Designing a minibinder against an arrestin-like protein

The target was an arrestin-like N-terminal domain-containing protein from an unclassified Picosynechococcus.

Target sequence: MIDLQLEQSQIALSHTLSGEFTWQPDNPDKEPKSAKVSMAWFTEGRGTRDYQTVVSQSIEPERLLKFRQRPFEFQLAVPYDAPLTYNGHMFRLMWEVEVRIVFPGIFRPKEKVTQIIQVVPH

Starting binder sequence: GVEEEVREFFKQVFGLSDESIEKIVEKLRKEIDEVRNADEGERDKKIDKLVKKMRKLMMEILQ

Co-folded model of the target and the binder:
């Protein structure tokens, strides 16, 4: 289980979003293969959905295991030239923060959590 | 209308100047006109085509 907490749900361009997560493994015997916290925007509404990761922070499995059951703090910088959140009729542009932990296996089992954020003008 | 929604999208999402917005709208002129002139049965298809091209232009701006 991943519990994600962001310091704020709205952030301006060029600012840094701070947050933390705690991880309590569903299966304590399985060690993670990789982990990442990321910020992405995606489109919703008419047409094909786009999803673009704009910033991410890889977490070494050894660090993740040391922080098991303790808060893992992170900071993600919003690029200056990123698109803003837009809630239009035909087309929406949305943003999220994702924490993803991947485990070994043929089907690449994973744990993930996402939270919607708003990206606003500076 | 449809043209106003296109203009507002690029203005709000990217903060573009009026000059840049006019250039984008001219690139989308055909698709905007097709939506405006479409019969009810065709309008959804024309909107999907417009949105697809808007996406291409958006990705070019982000490049």
């Amino acid at each position: 289980m991943i519990d994600l907490q962001l310091e704020q749900s709205q952030i301006a361009l060029s600012h840094t979003l701070s947050g933390e997560f705690t991880w309590q493994p569903d299966n304590p015997d399985k060690e993670p293969k990789s982990a990442k916290v990321s910020m992405a925007w995606f489109t919703e509404g008419r047409g094909t959905r786009d999803y673009q990761t704009v910033v991410s922070q890889s977490i070494e499995p050894e660090r993740l295991l040391k922080f098991r059951q303790r808060p893992f703090e992170f900071q993600l910088a919003v690029p200056y030239d990123a698109p803003l959140t837009y809630n239009g009729h035909m087309f929406r542009l949305m943003w999220e923060v994702e924490v993803r932990i991947v485990f070994p296996g043929i089907f690449r089992p994973k744990e993930k959590v996402t939270q919607i954020i708003q990206v606003v003008p500076h | 209308g449809v043209e106003e929604e296109v203009r507002e999208f690029f203005k709000q999402v990217f903060g573009l100047s009026d000059e840049s917005i006019e250039k984008i709208v001219e690139k989308l002129r055909k698709e905007i006109d097709e939506v405006r002139n479409a019969d009810e049965g065709e309008r959804d298809k024309k909107i999907d085509k417009l949105v697809k091209k808007m996406r291409k232009l958006m990705m070019e701006i982000l490049q």

All structures and binding outcomes here were predicted by computer, and none was measured.

Trial 1. Glu8→Leu + Phe9→Tyr gave a predicted loss against the starting binder, which served as the first template. In the binder's helix 1, Phe9 had rested against target Tyr86 and Phe91, while Glu8 only grazed Tyr86. The variant could not be placed reliably on the target. An added hydroxyl may have suited this aromatic patch poorly, though neither substitution was tested alone.

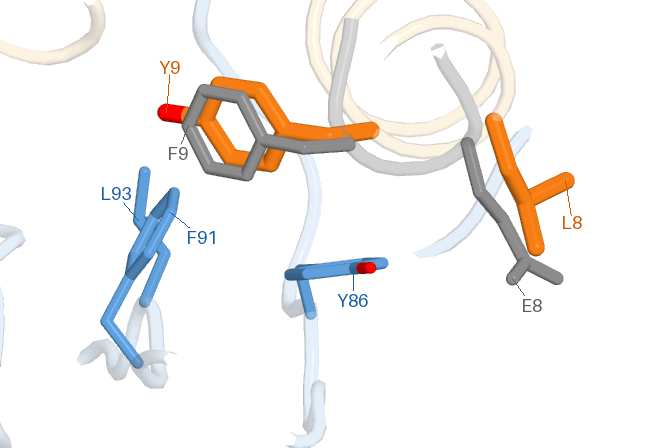
Phe9→Tyr + Glu8→Leu is shown with old side chains in gray, new ones in orange, and target Tyr86, Phe91 and Leu93 in blue. Dashes in these pictures mark polar contacts in a single prediction; the description keeps to bonds found in a majority of the models.

Trial 2. Phe9→His + Gln12→Asp was computed to be unfavorable. Both original residues had leaned on target Tyr86, and no dependable binding arrangement emerged without them. A smaller, polar ring and a short, charged side chain were plausibly poor partners for an aromatic surface.

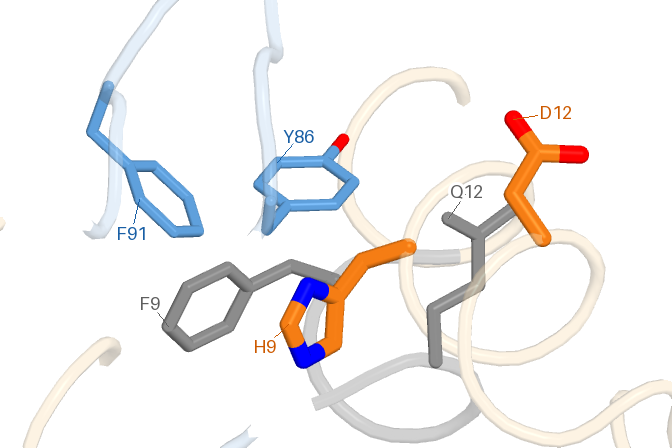
Phe9→His + Gln12→Asp appears beside target Tyr86 and Phe91.

Trial 3. With Glu5→Leu + Phe14→Ala, the binder was predicted to bind more weakly. From helix 1, Glu5 had hydrogen-bonded to the backbone of target His89 and Met90, and Phe14 had covered target Pro83. The new contacts were uncertain, but leucine's side chain cannot hydrogen-bond and alanine offers little packing surface.

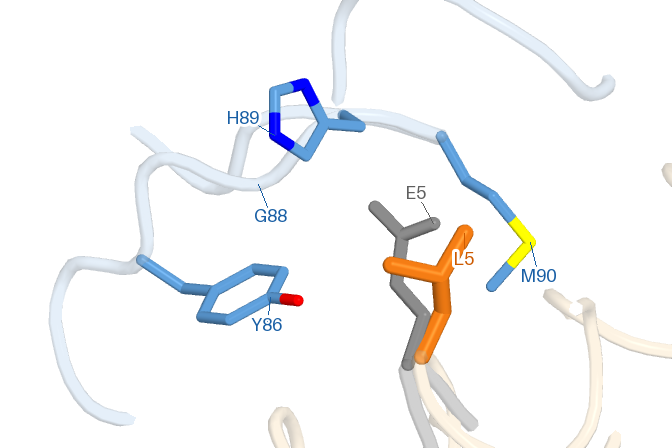
Glu5→Leu is shown with target Gly88, His89 and Met90.

Trial 4. Phe9→Ile + Val51→Gly was predicted to be damaging. Phe9 and Val51, the latter in helix 3, had both touched target Phe91, and Val51 also met target Arg46. The variant's placement was unclear. Both substitutions removed nonpolar bulk, and glycine may also have loosened the helix.

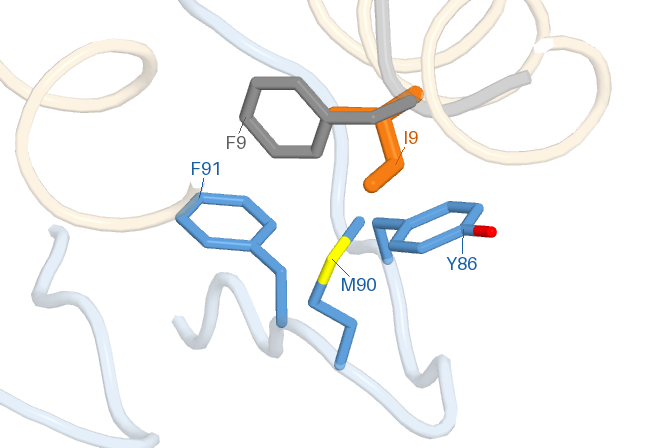
Phe9→Ile appears with target Tyr86, Met90 and Phe91.

Trial 5. Phe9→Tyr + Asp48→Pro produced a predicted loss. Binder Asp48 had formed a salt bridge with target Arg46. Proline removed that charge and probably distorted helix 3, although no trustworthy complex was available to show it. Tyrosine at position 9, shared with trial 1, was also a suspect.

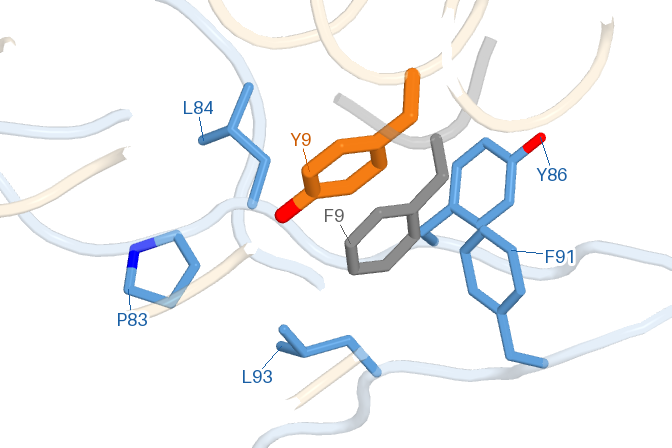
Phe9→Tyr is drawn with target Pro83, Tyr86, Phe91 and Leu93.

Trial 6. Val6→Ala + Val13→Ala brought a large predicted gain, and the variant became the template. Ala13 gave up valine's packing against target Pro83 and Tyr86 but kept its backbone hydrogen bond to target Leu84. Ala6 brushed target Met90, where Val6 had made no lasting contact. Binder Met54 and Leu62 newly reached target Met90 and Ala82, respectively, while binder Met58 left target Phe91. Small, helix-favoring alanines may have let helix 1 settle better against the target's loop, but neither could be credited separately.

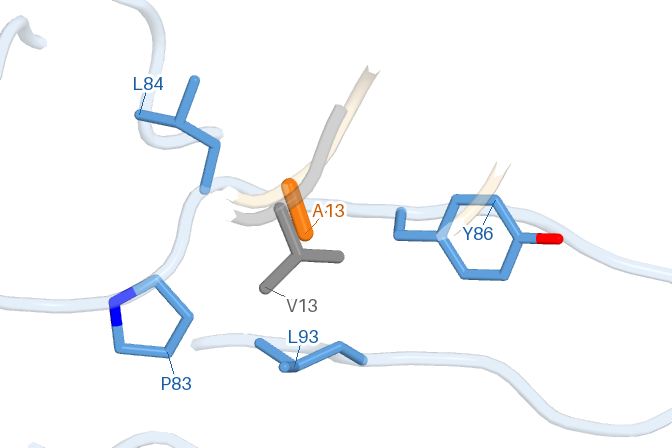
Val13→Ala is shown beside target Pro83, Leu84 and Tyr86.

Trial 7. Val51→Ile + Arg55→Ala was computed to be strongly unfavorable. Val51 had nestled among target Arg46, Met90 and Phe91. Arg55, a helical turn away, had contacted target Asp50 and hydrogen-bonded to the backbone of target Thr48. The variant had no convincing placement. Losing the long, positive side chain was a plausible cause, though a poor fit of isoleucine could not be excluded.

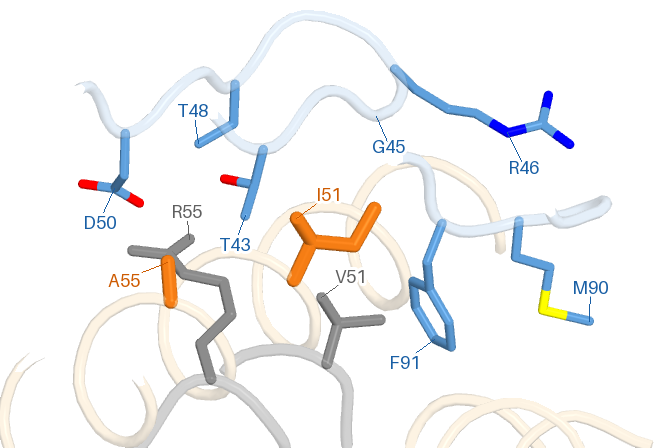
Val51→Ile + Arg55→Ala appears with target Arg46, Thr48, Asp50 and Phe91.

Trial 8. The Glu5→Ala + Glu8→Gln variant was predicted to bind more weakly. Glu5 had lain along target Gly88, His89 and Met90, hydrogen-bonding to that loop's backbone, whereas Ala5 merely skimmed target Tyr86 and Met90. Position 8 stayed marginal, and binder Asp44 stopped packing against target Arg46. The missing Glu5 carboxylate seemed the likelier cause.

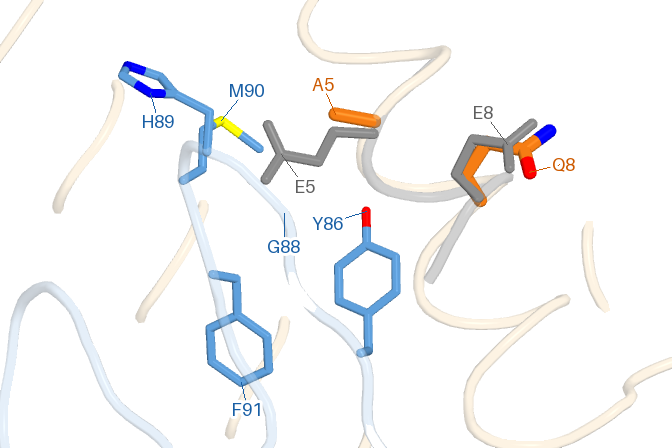
Glu5→Ala + Glu8→Gln is drawn with target Tyr86, His89 and Met90.

Trial 9. Glu5→Leu + Glu8→Met led to a large predicted loss. Leu5 still touched target Met90 but made none of glutamate's hydrogen bonds, and Met8 only grazed target Tyr86. Binder Val2 and Met54 also lost Met90, although binder Met58 gained target Thr43. Nonpolar bulk apparently could not replace a hydrogen-bond acceptor facing this loop.

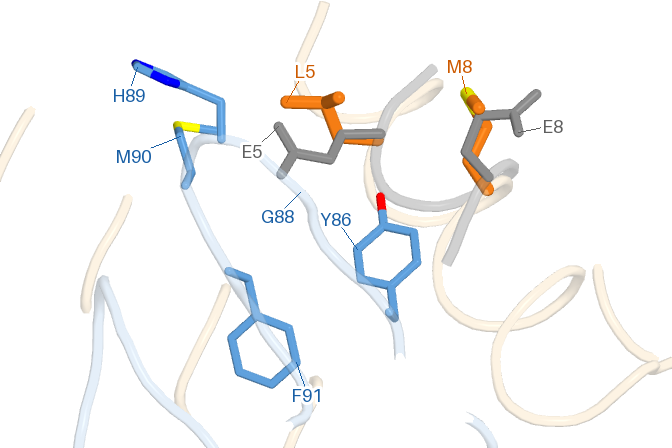
Glu5→Leu + Glu8→Met is shown near target Tyr86, His89 and Met90.

Trial 10. Leu50→Phe + Leu62→Ala was predicted to be tolerated, without an advantage, so the template stayed. In helix 3, position 50 exchanged packing against target Met90 for a glancing contact with target Phe91. Ala62 kept target Trp41 but lost Ala82 and Pro83. Other contacts came and went, and new ones, such as binder Phe14 with target Leu93, may have offset the losses.

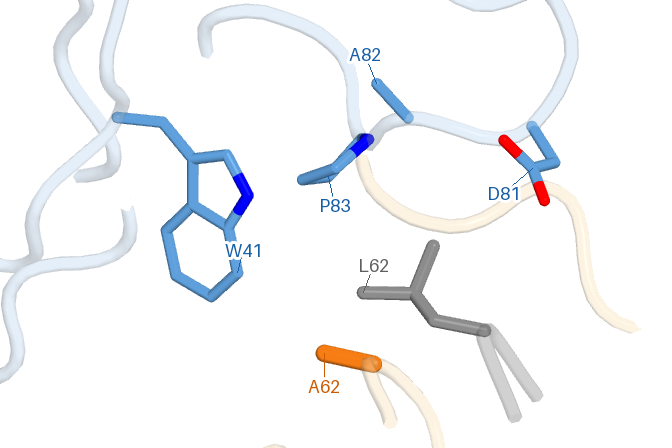
Leu62→Ala appears beside target Trp41, Ala82 and Pro83.

Trial 11. Ala6→Glu + Asp44→Gly was predicted to be severely damaging. Ala6 had sat near target Met90, and Asp44 had formed a salt bridge with target Arg46. The variant's contacts could not be assigned with confidence. A charge beside methionine, the lost ion pair or a more flexible helix 3 could each have contributed.

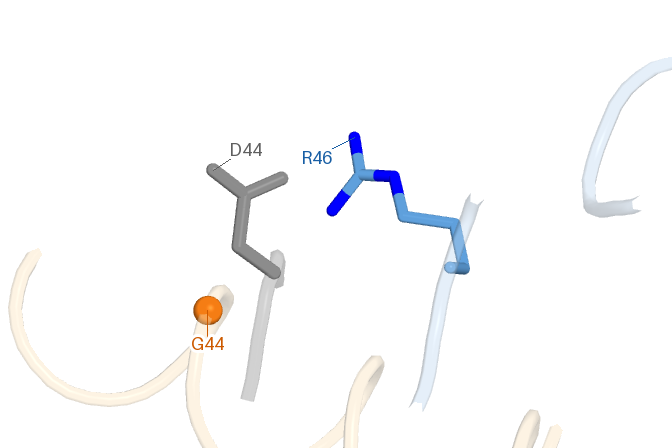
Asp44→Gly is shown near target Arg46, with the variant overlaid on the template's pose.

Trial 12. With Lys11→His + Val51→Leu, the binder was predicted to bind much more tightly, and both substitutions entered the template. Position 11 had no persistent target contact before or after. Leu51 kept target Phe91 and traded Arg46 and Met90 for the strand residues Thr43 and Glu44. Binder Val2 and Glu5 also gained Phe91, while binder Phe9 lost it. Leucine's longer reach and greater helix preference offered the likeliest explanation, though its effect was not isolated.

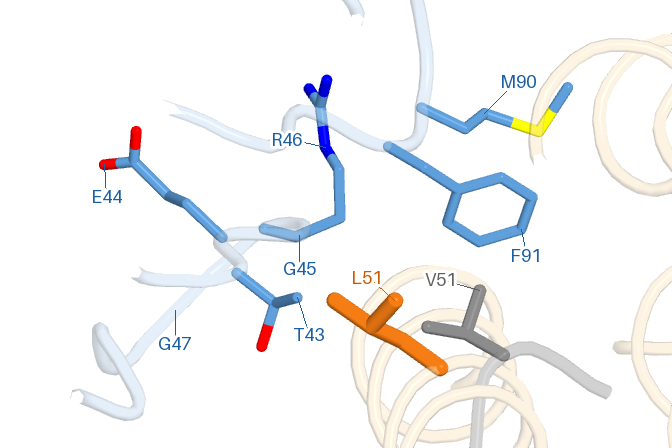
Val51→Leu is drawn among target Thr43, Glu44, Arg46 and Phe91.

Trial 13. Gln12→Val + Arg36→Lys resulted in a large predicted loss. Val12 still lay against target Tyr86, and position 36, in helix 2, had no stable target contact with either side chain. Elsewhere, binder Val2 and Ile47 lost target Phe91 and Ile47 lost target Arg46, while other contacts formed. The contacts at the substituted positions did not explain the result.

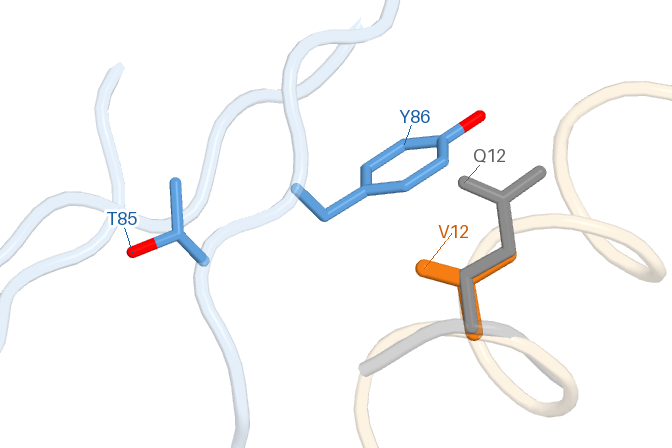
Gln12→Val appears with target Thr85 and Tyr86.

Trial 14. Arg55→Lys + Met58→Ala was computed to be favorable and was carried into the template. Lys55 lost arginine's hydrogen bond to target Thr43 but packed against that residue, keeping the salt bridge to target Asp50 and the bonds to the Asp50 and Tyr51 backbone. Ala58 gave up target Trp41 and Leu93, and binder Phe14 picked up both, while binder Phe9 reached Thr43. Trimming methionine may have made room for the rings of helix 1.

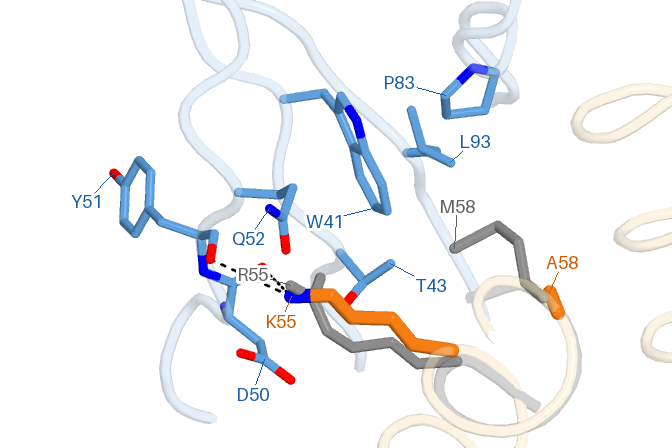
Arg55→Lys + Met58→Ala is shown with target Trp41, Thr43, Asp50, Tyr51 and Leu93.

Trial 15. Gln12→Val + Lys53→Leu left predicted binding essentially unchanged and was not adopted. Val12 preserved the contact with target Tyr86, and position 53, in helix 3, stayed out of the interface. Valine was thus acceptable here, suggesting that the loss in trial 13 depended on Arg36→Lys or on the earlier template.

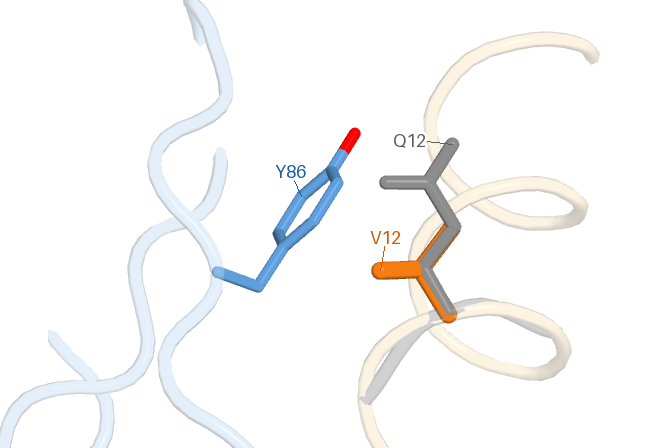
Gln12→Val is drawn beside target Tyr86.

Trial 16. Glu22→Gln + Lys55→Arg was computed to be neutral, and the template was retained. Position 22, in helix 2, remained uninvolved with the target. Arg55 kept the salt bridge to target Asp50 and regained the hydrogen bond to target Thr43, while binder Phe14 lost target Trp41. Either positive residue seemed to serve, hinting that the gain in trial 14 owed more to Met58→Ala.

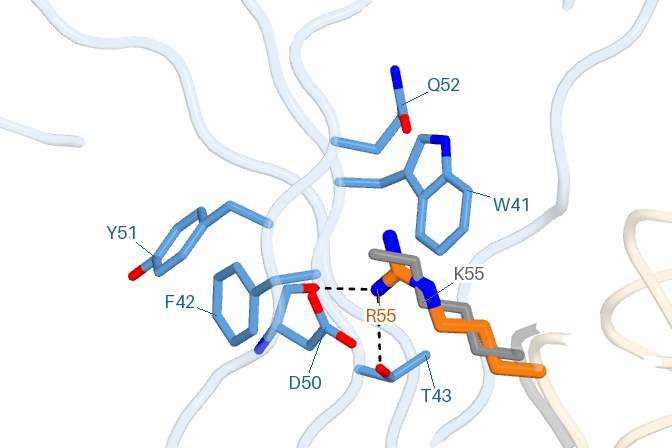
Lys55→Arg appears with target Trp41, Thr43, Asp50 and Tyr51.

The best design came from trial 14 and was predicted to bind much more tightly than the start, with a confidently modelled interface. It carried Val6→Ala + Lys11→His + Val13→Ala + Val51→Leu + Arg55→Lys + Met58→Ala.

Final binder sequence: GVEEEAREFFHQAFGLSDESIEKIVEKLRKEIDEVRNADEGERDKKIDKLLKKMKKLAMEILQ

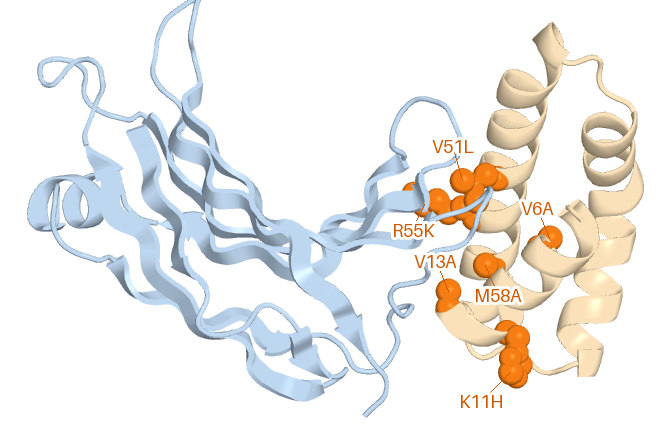
The final complex is shown with the target in pale blue, the binder in pale orange and side chains that differ from the start as orange spheres.

In helix 1, the predictions favored glutamate at position 5 to hydrogen-bond with the target backbone from His89 to Phe91, and phenylalanines at 9 and 14 to cover target Tyr86, Leu93, Trp41 and Pro83. In helix 3, they favored aspartates at 44 and 48 beside target Arg46, leucine at 51 against target Thr43 and Phe91, and lysine or arginine at 55 facing target Asp50. Alanines at 6, 13 and 58 accompanied the predicted gains, perhaps by leaving room for these anchors.

The predictions disfavored nonpolar residues at binder position 5, the replacements tried for Phe9 and Phe14, loss of the positive side chain at 55, and glycine or proline in helix 3. Because every trial paired two substitutions, each of these single-position preferences remained an inference.